The target is primosomal replication protein N from Betaproteobacteria: MNHFTLTAILVSKDAIRFTPAGIPVMHCQLEHSGQANEVGVARKIQMSVEAIAIGPIQKDLEQMDLGAQAVFEGFLAPKTLRNQRLVFHITHIQLKN

The starting binder is a nanobody, numbered sequentially along its chain: EVQLVESGGGLVQAGGSLRLFCAASGFTVSTFYMAWLRQAPGKRREWVALIHPPGIIFYADSVKDRFTISRDNAKNTVSLQMNSLKPEDTAIYFCARLLSPDDELWGQGTQVTVSS

Every structure and every judgment about binding here comes from prediction, and none from measurement.

E104T is likely detrimental to binding, relative to the template, our best design so far and at this point the starting nanobody. In CDR3, Glu104 lies against the target's Thr19 and Ala21, hydrogen bonding to Thr19 and to the Ala21 backbone. Threonine may be too short to do the same, but the variant cannot be placed reliably on the target, so its contacts are unknown. We keep glutamate.

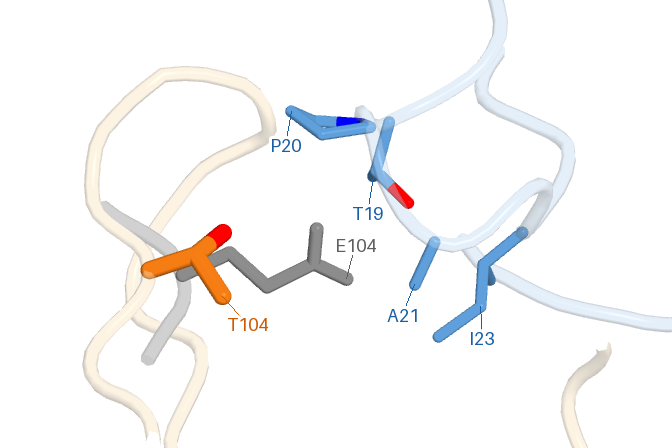
E104T beside the target's Thr19, Pro20, Ala21 and Ile23, with the old side chain gray, the new one orange and target residues blue. Throughout, dashed lines are the polar contacts of just the one model drawn; the discussion ignores those that don't recur across predictions.

When S100L is applied, contact with the target should weaken. Ser100, also in CDR3, only grazes the target's Lys79 and Thr80. A bulky, greasy leucine might suit these polar neighbors poorly or disturb the loop, although there is no trustworthy model of the complex to show it. Serine stays.

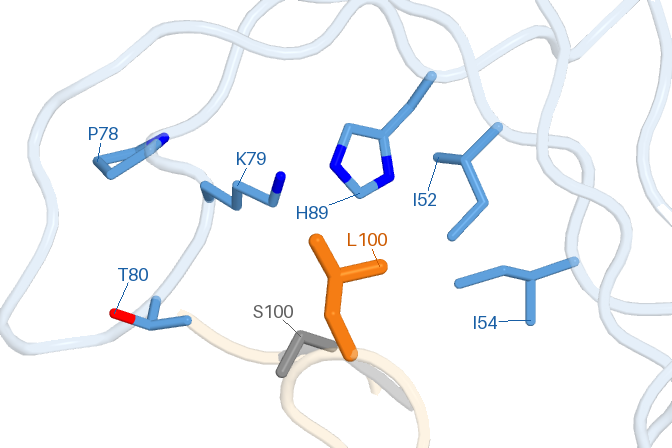
S100L with the target's Pro78, Lys79, Thr80 and His89.

Compared with the template, the binder carrying I56K shows a predicted gain in affinity. Ile56 in CDR2 rests on the target's Thr91, whereas the lysine merely brushes Thr91 and His92, which hardly explains the gain. Elsewhere, the binder's Trp47 forms a backbone-to-backbone hydrogen bond with the target's Ala21, and its Pro54 settles onto Thr91, while its Leu98 leaves Thr19. The benefit may come from a small reseating of the nanobody. This variant becomes the template.

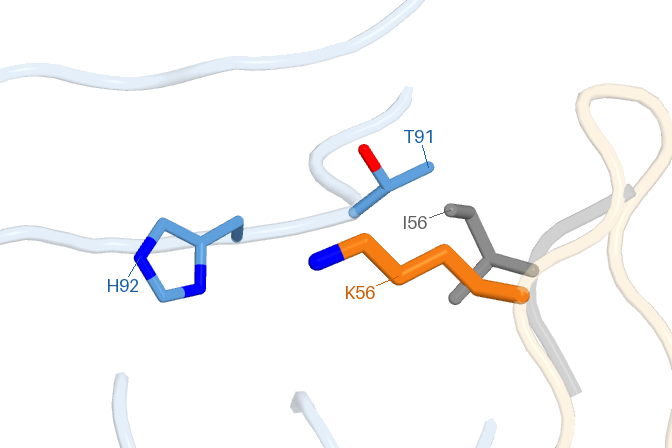
I56K next to the target's Thr91 and His92.

D103R is likely to be very damaging to binding. Asp103 in CDR3 has only a glancing contact with the target's Leu81, and the arginine variant yields no dependable bound arrangement. Reversing the charge and lengthening the side chain could upset the loop itself, but the contacts leave the cause open. We retain aspartate.

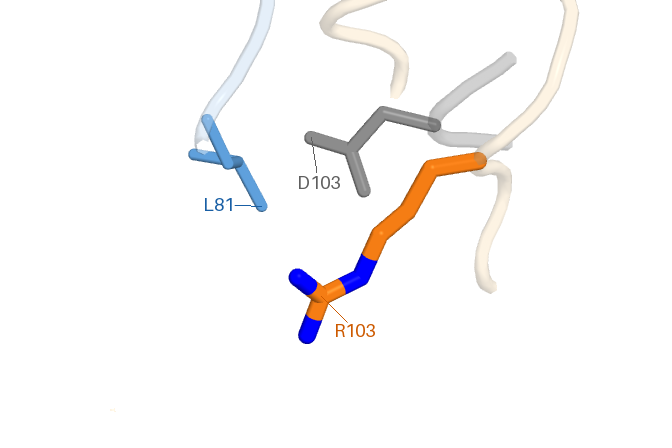
D103R near the target's Leu81.

With F58I+P101L, the association should weaken sharply. Phe58 in CDR2 covers the target's Pro56, and Pro101 in CDR3 sits on the target's Val25 and Ile52. Both replacements are hydrophobic, but one removes a flat ring and the other a backbone constraint. The variant's position on the target is uncertain, and we cannot divide the blame. Neither is kept.

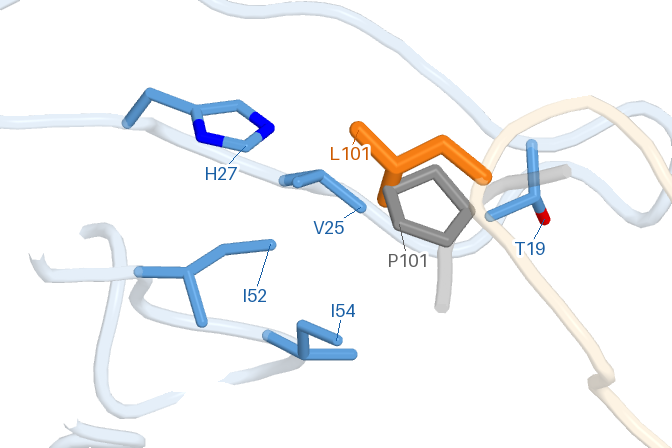
P101L among the target's Thr19, Val25, His27, Ile52 and Ile54.

The binder carrying H52Y+F58L shows a predicted loss of affinity against the template. His52 in CDR2 hydrogen bonds to the backbone of the target's Ile54 and leans on Thr91. Tyrosine does both and also reaches the target's Ile57. Leu58 still meets the target's Pro56, but the binder's Pro54 slips off Thr91. Leucine may cover proline less well than an aromatic ring does, though this pair cannot establish that. The template is unchanged.

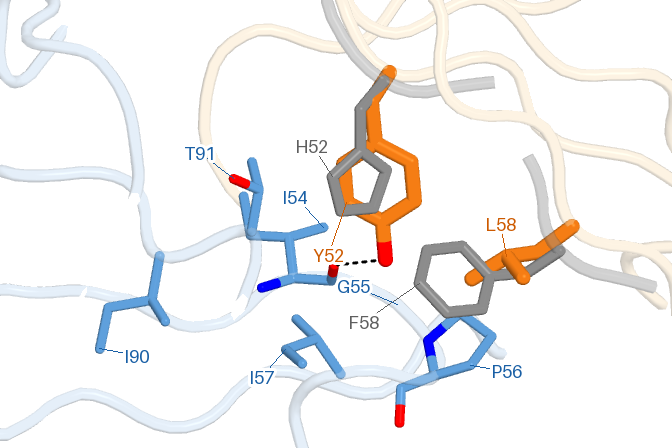
H52Y+F58L with the target's Ile54, Pro56, Ile57 and Thr91.

H52Y+P101M is likely beneficial for binding. Tyr52 again preserves the bond to the target's Ile54 backbone and adds Ile57. Where Pro101 touched the target's Val25 and Ile52, the long, flexible methionine spreads across Arg17, Phe18, Thr19 and Val25. The binder's Lys56 now hydrogen bonds to the Thr91 backbone, and its Leu98 trades the target's Ile54 for Thr19 and Ile23. Broader coverage at both sites is a plausible reason, but neither replacement can claim the credit alone. Both enter the template.

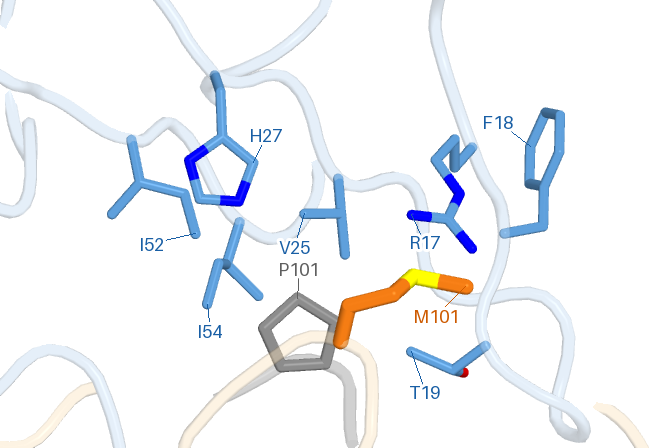
P101M with the target's Arg17, Phe18, Thr19 and Val25.

Once E104F is applied, the hold on the target is expected to strengthen. The glutamate's hydrogen bonds to the target's Thr19 and Ala21 disappear, and phenylalanine lies across Thr19, Pro20, Ala21 and Ile23. This patch is largely nonpolar, so burying it under a ring probably pays better than holding a charge against it. The binder's Trp47 also gains the target's Gly22, Leu98 moves from Thr19 back to Ile54, and Leu99 shifts from Leu81 to His89, while Phe32 releases Leu81. We carry Phe104 forward.

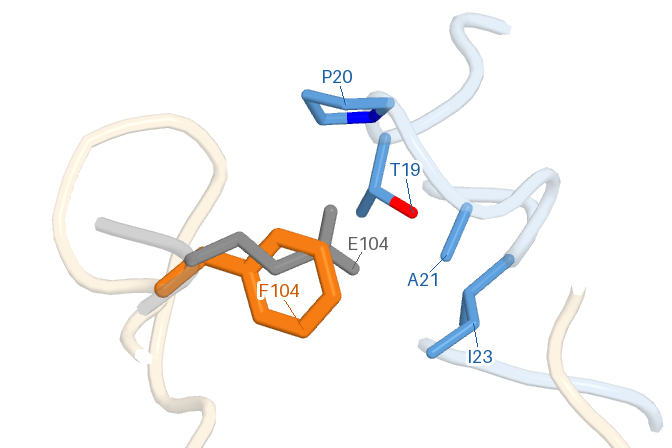
E104F against the target's Thr19, Pro20, Ala21 and Ile23.

Next to the template, the binder carrying L50P shows a large drop in predicted affinity. Leu50, at the start of CDR2, makes only light contact with the target's Gly55 and Pro56, and the proline variant has no reliable docked structure. Proline lacks a backbone amide hydrogen and fits poorly within strands, so it may distort the support for the loop. Leucine remains.

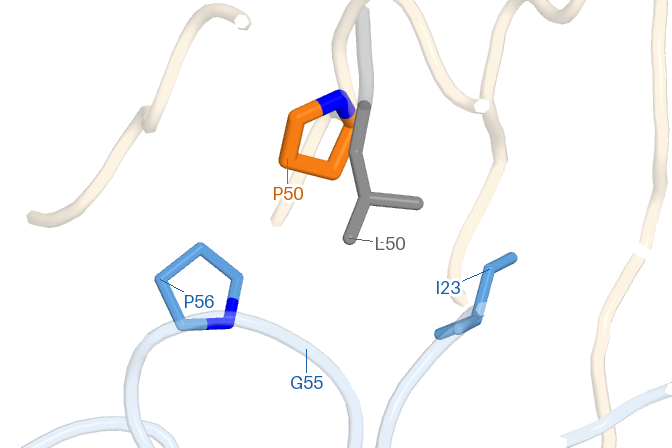
L50P near the target's Ile23, Gly55 and Pro56.

F58K is likely to be strongly detrimental to binding. Lysine still lies on the target's Pro56, and the binder's Tyr52 even gains contact with the target's Ile54, so the contacts alone do not explain the loss. An aromatic face stacks well on proline, and a flexible, charged chain is presumably a poor substitute. That would also fit the earlier variants with isoleucine and leucine here. We keep Phe58.

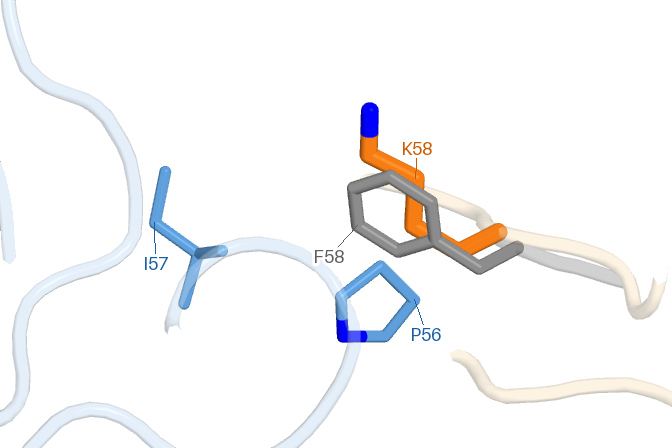
F58K beside the target's Pro56 and Ile57.

When Y33F+P54Q is applied, binding should weaken greatly. Tyr33 in CDR1 nestles among the target's Ile54, Phe75 and His89 and hydrogen bonds to His89. Phenylalanine, lacking the hydroxyl, keeps Ile54 and Phe75 but loses His89, as does the binder's Leu99. In CDR2, Pro54 touches the target's Phe75 and Thr91, whereas glutamine gains a hydrogen bond to Thr91 and abandons Phe75. Either loss could matter, and the new bond apparently cannot compensate. Both replacements are dropped.

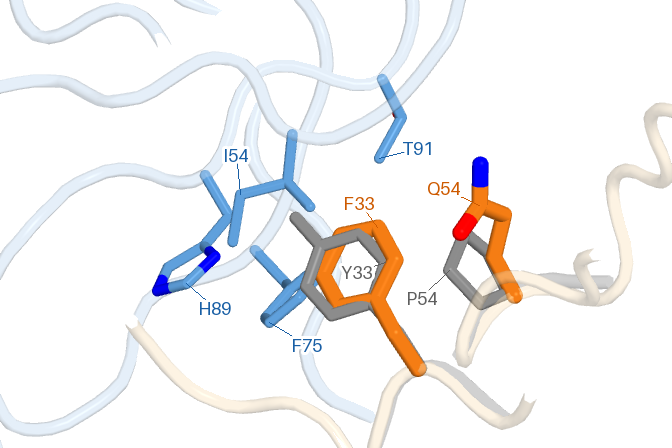
Y33F+P54Q with the target's Ile54, Phe75, His89 and Thr91.

The binder carrying Y52Q shows lower predicted affinity than the template. By now Tyr52 hydrogen bonds to the backbone of the target's Ile54 and Ile57 while resting on Ile57 and Thr91. Glutamine retains only the Thr91 contact, and the binder's Pro54 loses its own contact there. The ring seems to supply both surface and the rigid reach that delivers a polar group to the target's backbone. Tyrosine stays.

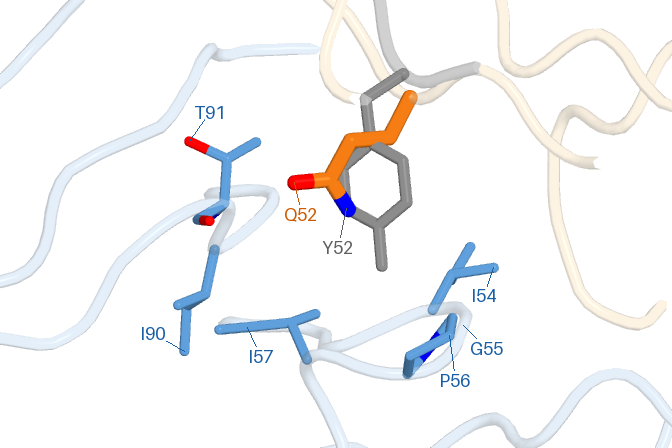
Y52Q with the target's Ile54, Pro56, Ile57 and Thr91.

L50I+F104Y is likely unfavorable for binding, relative to the template. Isoleucine makes contact with the target's Ile23, where Leu50 only skimmed Gly55 and Pro56. Tyr104, however, holds just the target's Pro20, giving up Thr19, Ala21 and Ile23. The binder's Phe32 and Asp103 pick up the target's Leu81, and its Leu99 leaves His89. The added hydroxyl may push the ring off its nonpolar patch, but the isoleucine could contribute too. We adopt neither.

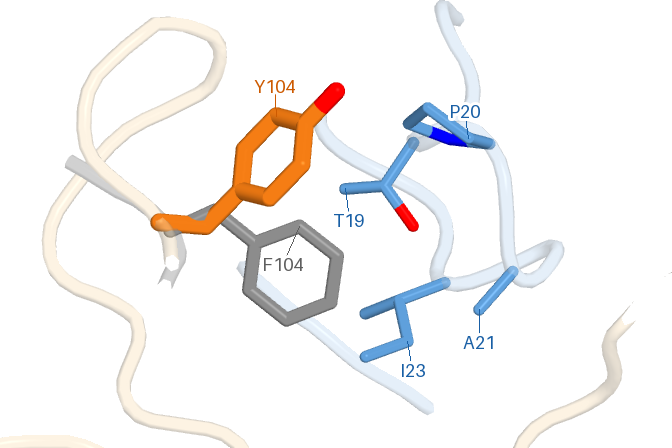
F104Y beside the target's Thr19, Pro20, Ala21 and Ile23.

With M101D+F104E, contact with the target should become far weaker. Aspartate gives up the whole methionine footprint and scarcely reaches the target's His27. Glu104 recovers its hydrogen bonds to the target's Thr19 and Ala21 but leaves Pro20 and Ile23 uncovered, and the binder's Trp47 loses Gly22. We have already seen phenylalanine favored over glutamate here. The short, charged aspartate probably adds to the damage, although it is not tested alone. The template stands.

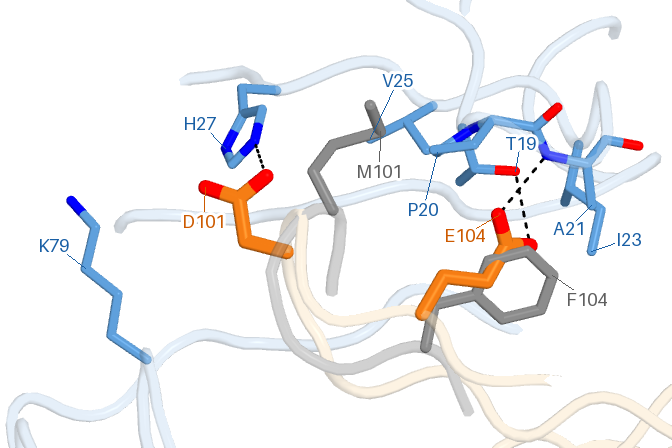
M101D+F104E with the target's Thr19, Pro20, Ala21, Ile23, Val25 and His27.

Against the template, the binder carrying Y52N shows a steep loss of predicted affinity. Asparagine makes none of the tyrosine's hydrogen bonds and only just reaches the target's Thr91. The binder's Lys56 also loses its bond to the Thr91 backbone, and its Leu99 parts from His89. Asparagine is shorter than glutamine and suffers the larger loss, which supports the idea that reach matters here. We retain Tyr52.

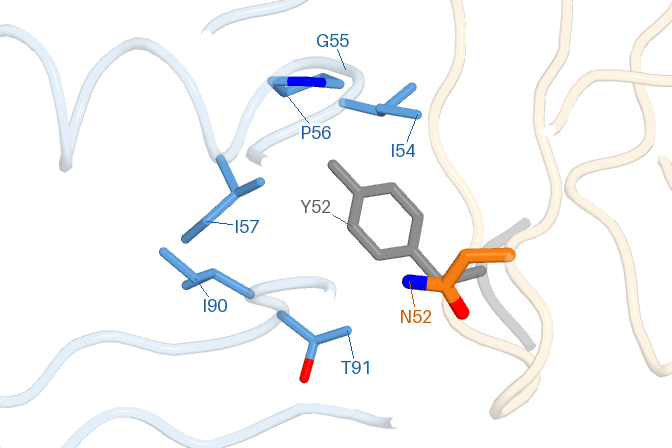
Y52N with the target's Ile54, Pro56, Ile57 and Thr91.

P53I+M101Q is likely to be highly detrimental to binding. In CDR2, isoleucine touches the target's Phe75 as Pro53 did, but it may loosen the turn, and the neighboring Pro54 loses Thr91. Glutamine, close to methionine in length but polar, keeps the target's Arg17 and Val25 and loses Phe18 and Thr19. The binder's Leu98 and Leu99 also come away from the target's Ile54 and His89. Either replacement could be responsible, and neither is kept.

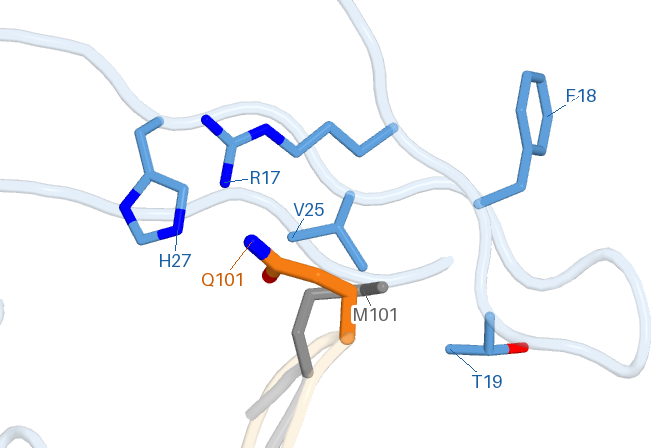
M101Q with the target's Arg17, Phe18, Thr19 and Val25.

The best design overall carries H52Y+I56K+P101M+E104F. Its interface is modelled with confidence, and it is predicted to bind far better than the starting nanobody.

Its sequence is: EVQLVESGGGLVQAGGSLRLFCAASGFTVSTFYMAWLRQAPGKRREWVALIYPPGKIFYADSVKDRFTISRDNAKNTVSLQMNSLKPEDTAIYFCARLLSMDDFLWGQGTQVTVSS

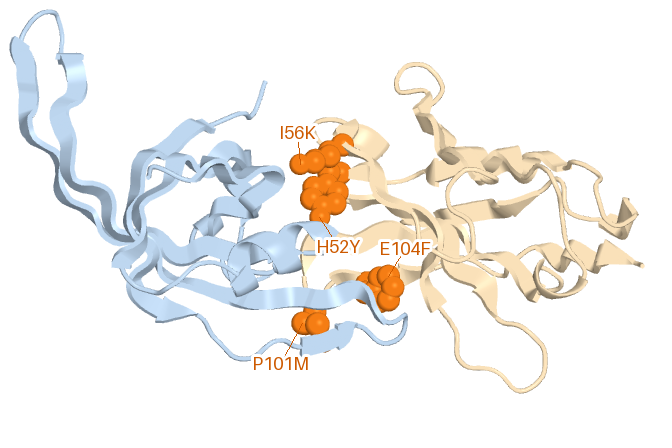
The whole final complex, with the target pale blue, the binder pale orange and the side chains that differ from the start as orange spheres.

So what does this target want? The predictions favor broad nonpolar coverage, anchored by well-placed hydrogen bonds. On the target's stretch from Arg17 to Val25, they favor phenylalanine at binder position 104 and a long hydrophobic side chain such as methionine at 101, though the latter is never tested alone. The binder's Leu98 and framework residues Leu37 and Trp47, all left unvaried, complete that cover.

Around the target's Ile54, Pro56 and Ile57, the predictions favor aromatic rings: tyrosine at binder position 52 to reach the backbone, and phenylalanine at 58 to lie on the proline. Against the target's Phe75, His89 and Thr91, the preferred design keeps Tyr33 with its hydroxyl, along with Pro53 and Pro54, and has lysine at 56.

The predictions argue against amide side chains at binder position 52, lysine at 58, and threonine or glutamate at 104, and less directly against polar residues at 101. They also favor leaving Leu50, Ser100 and Asp103 in place, since replacing even these lightly contacting residues with proline, leucine and arginine, respectively, is expected to cost affinity.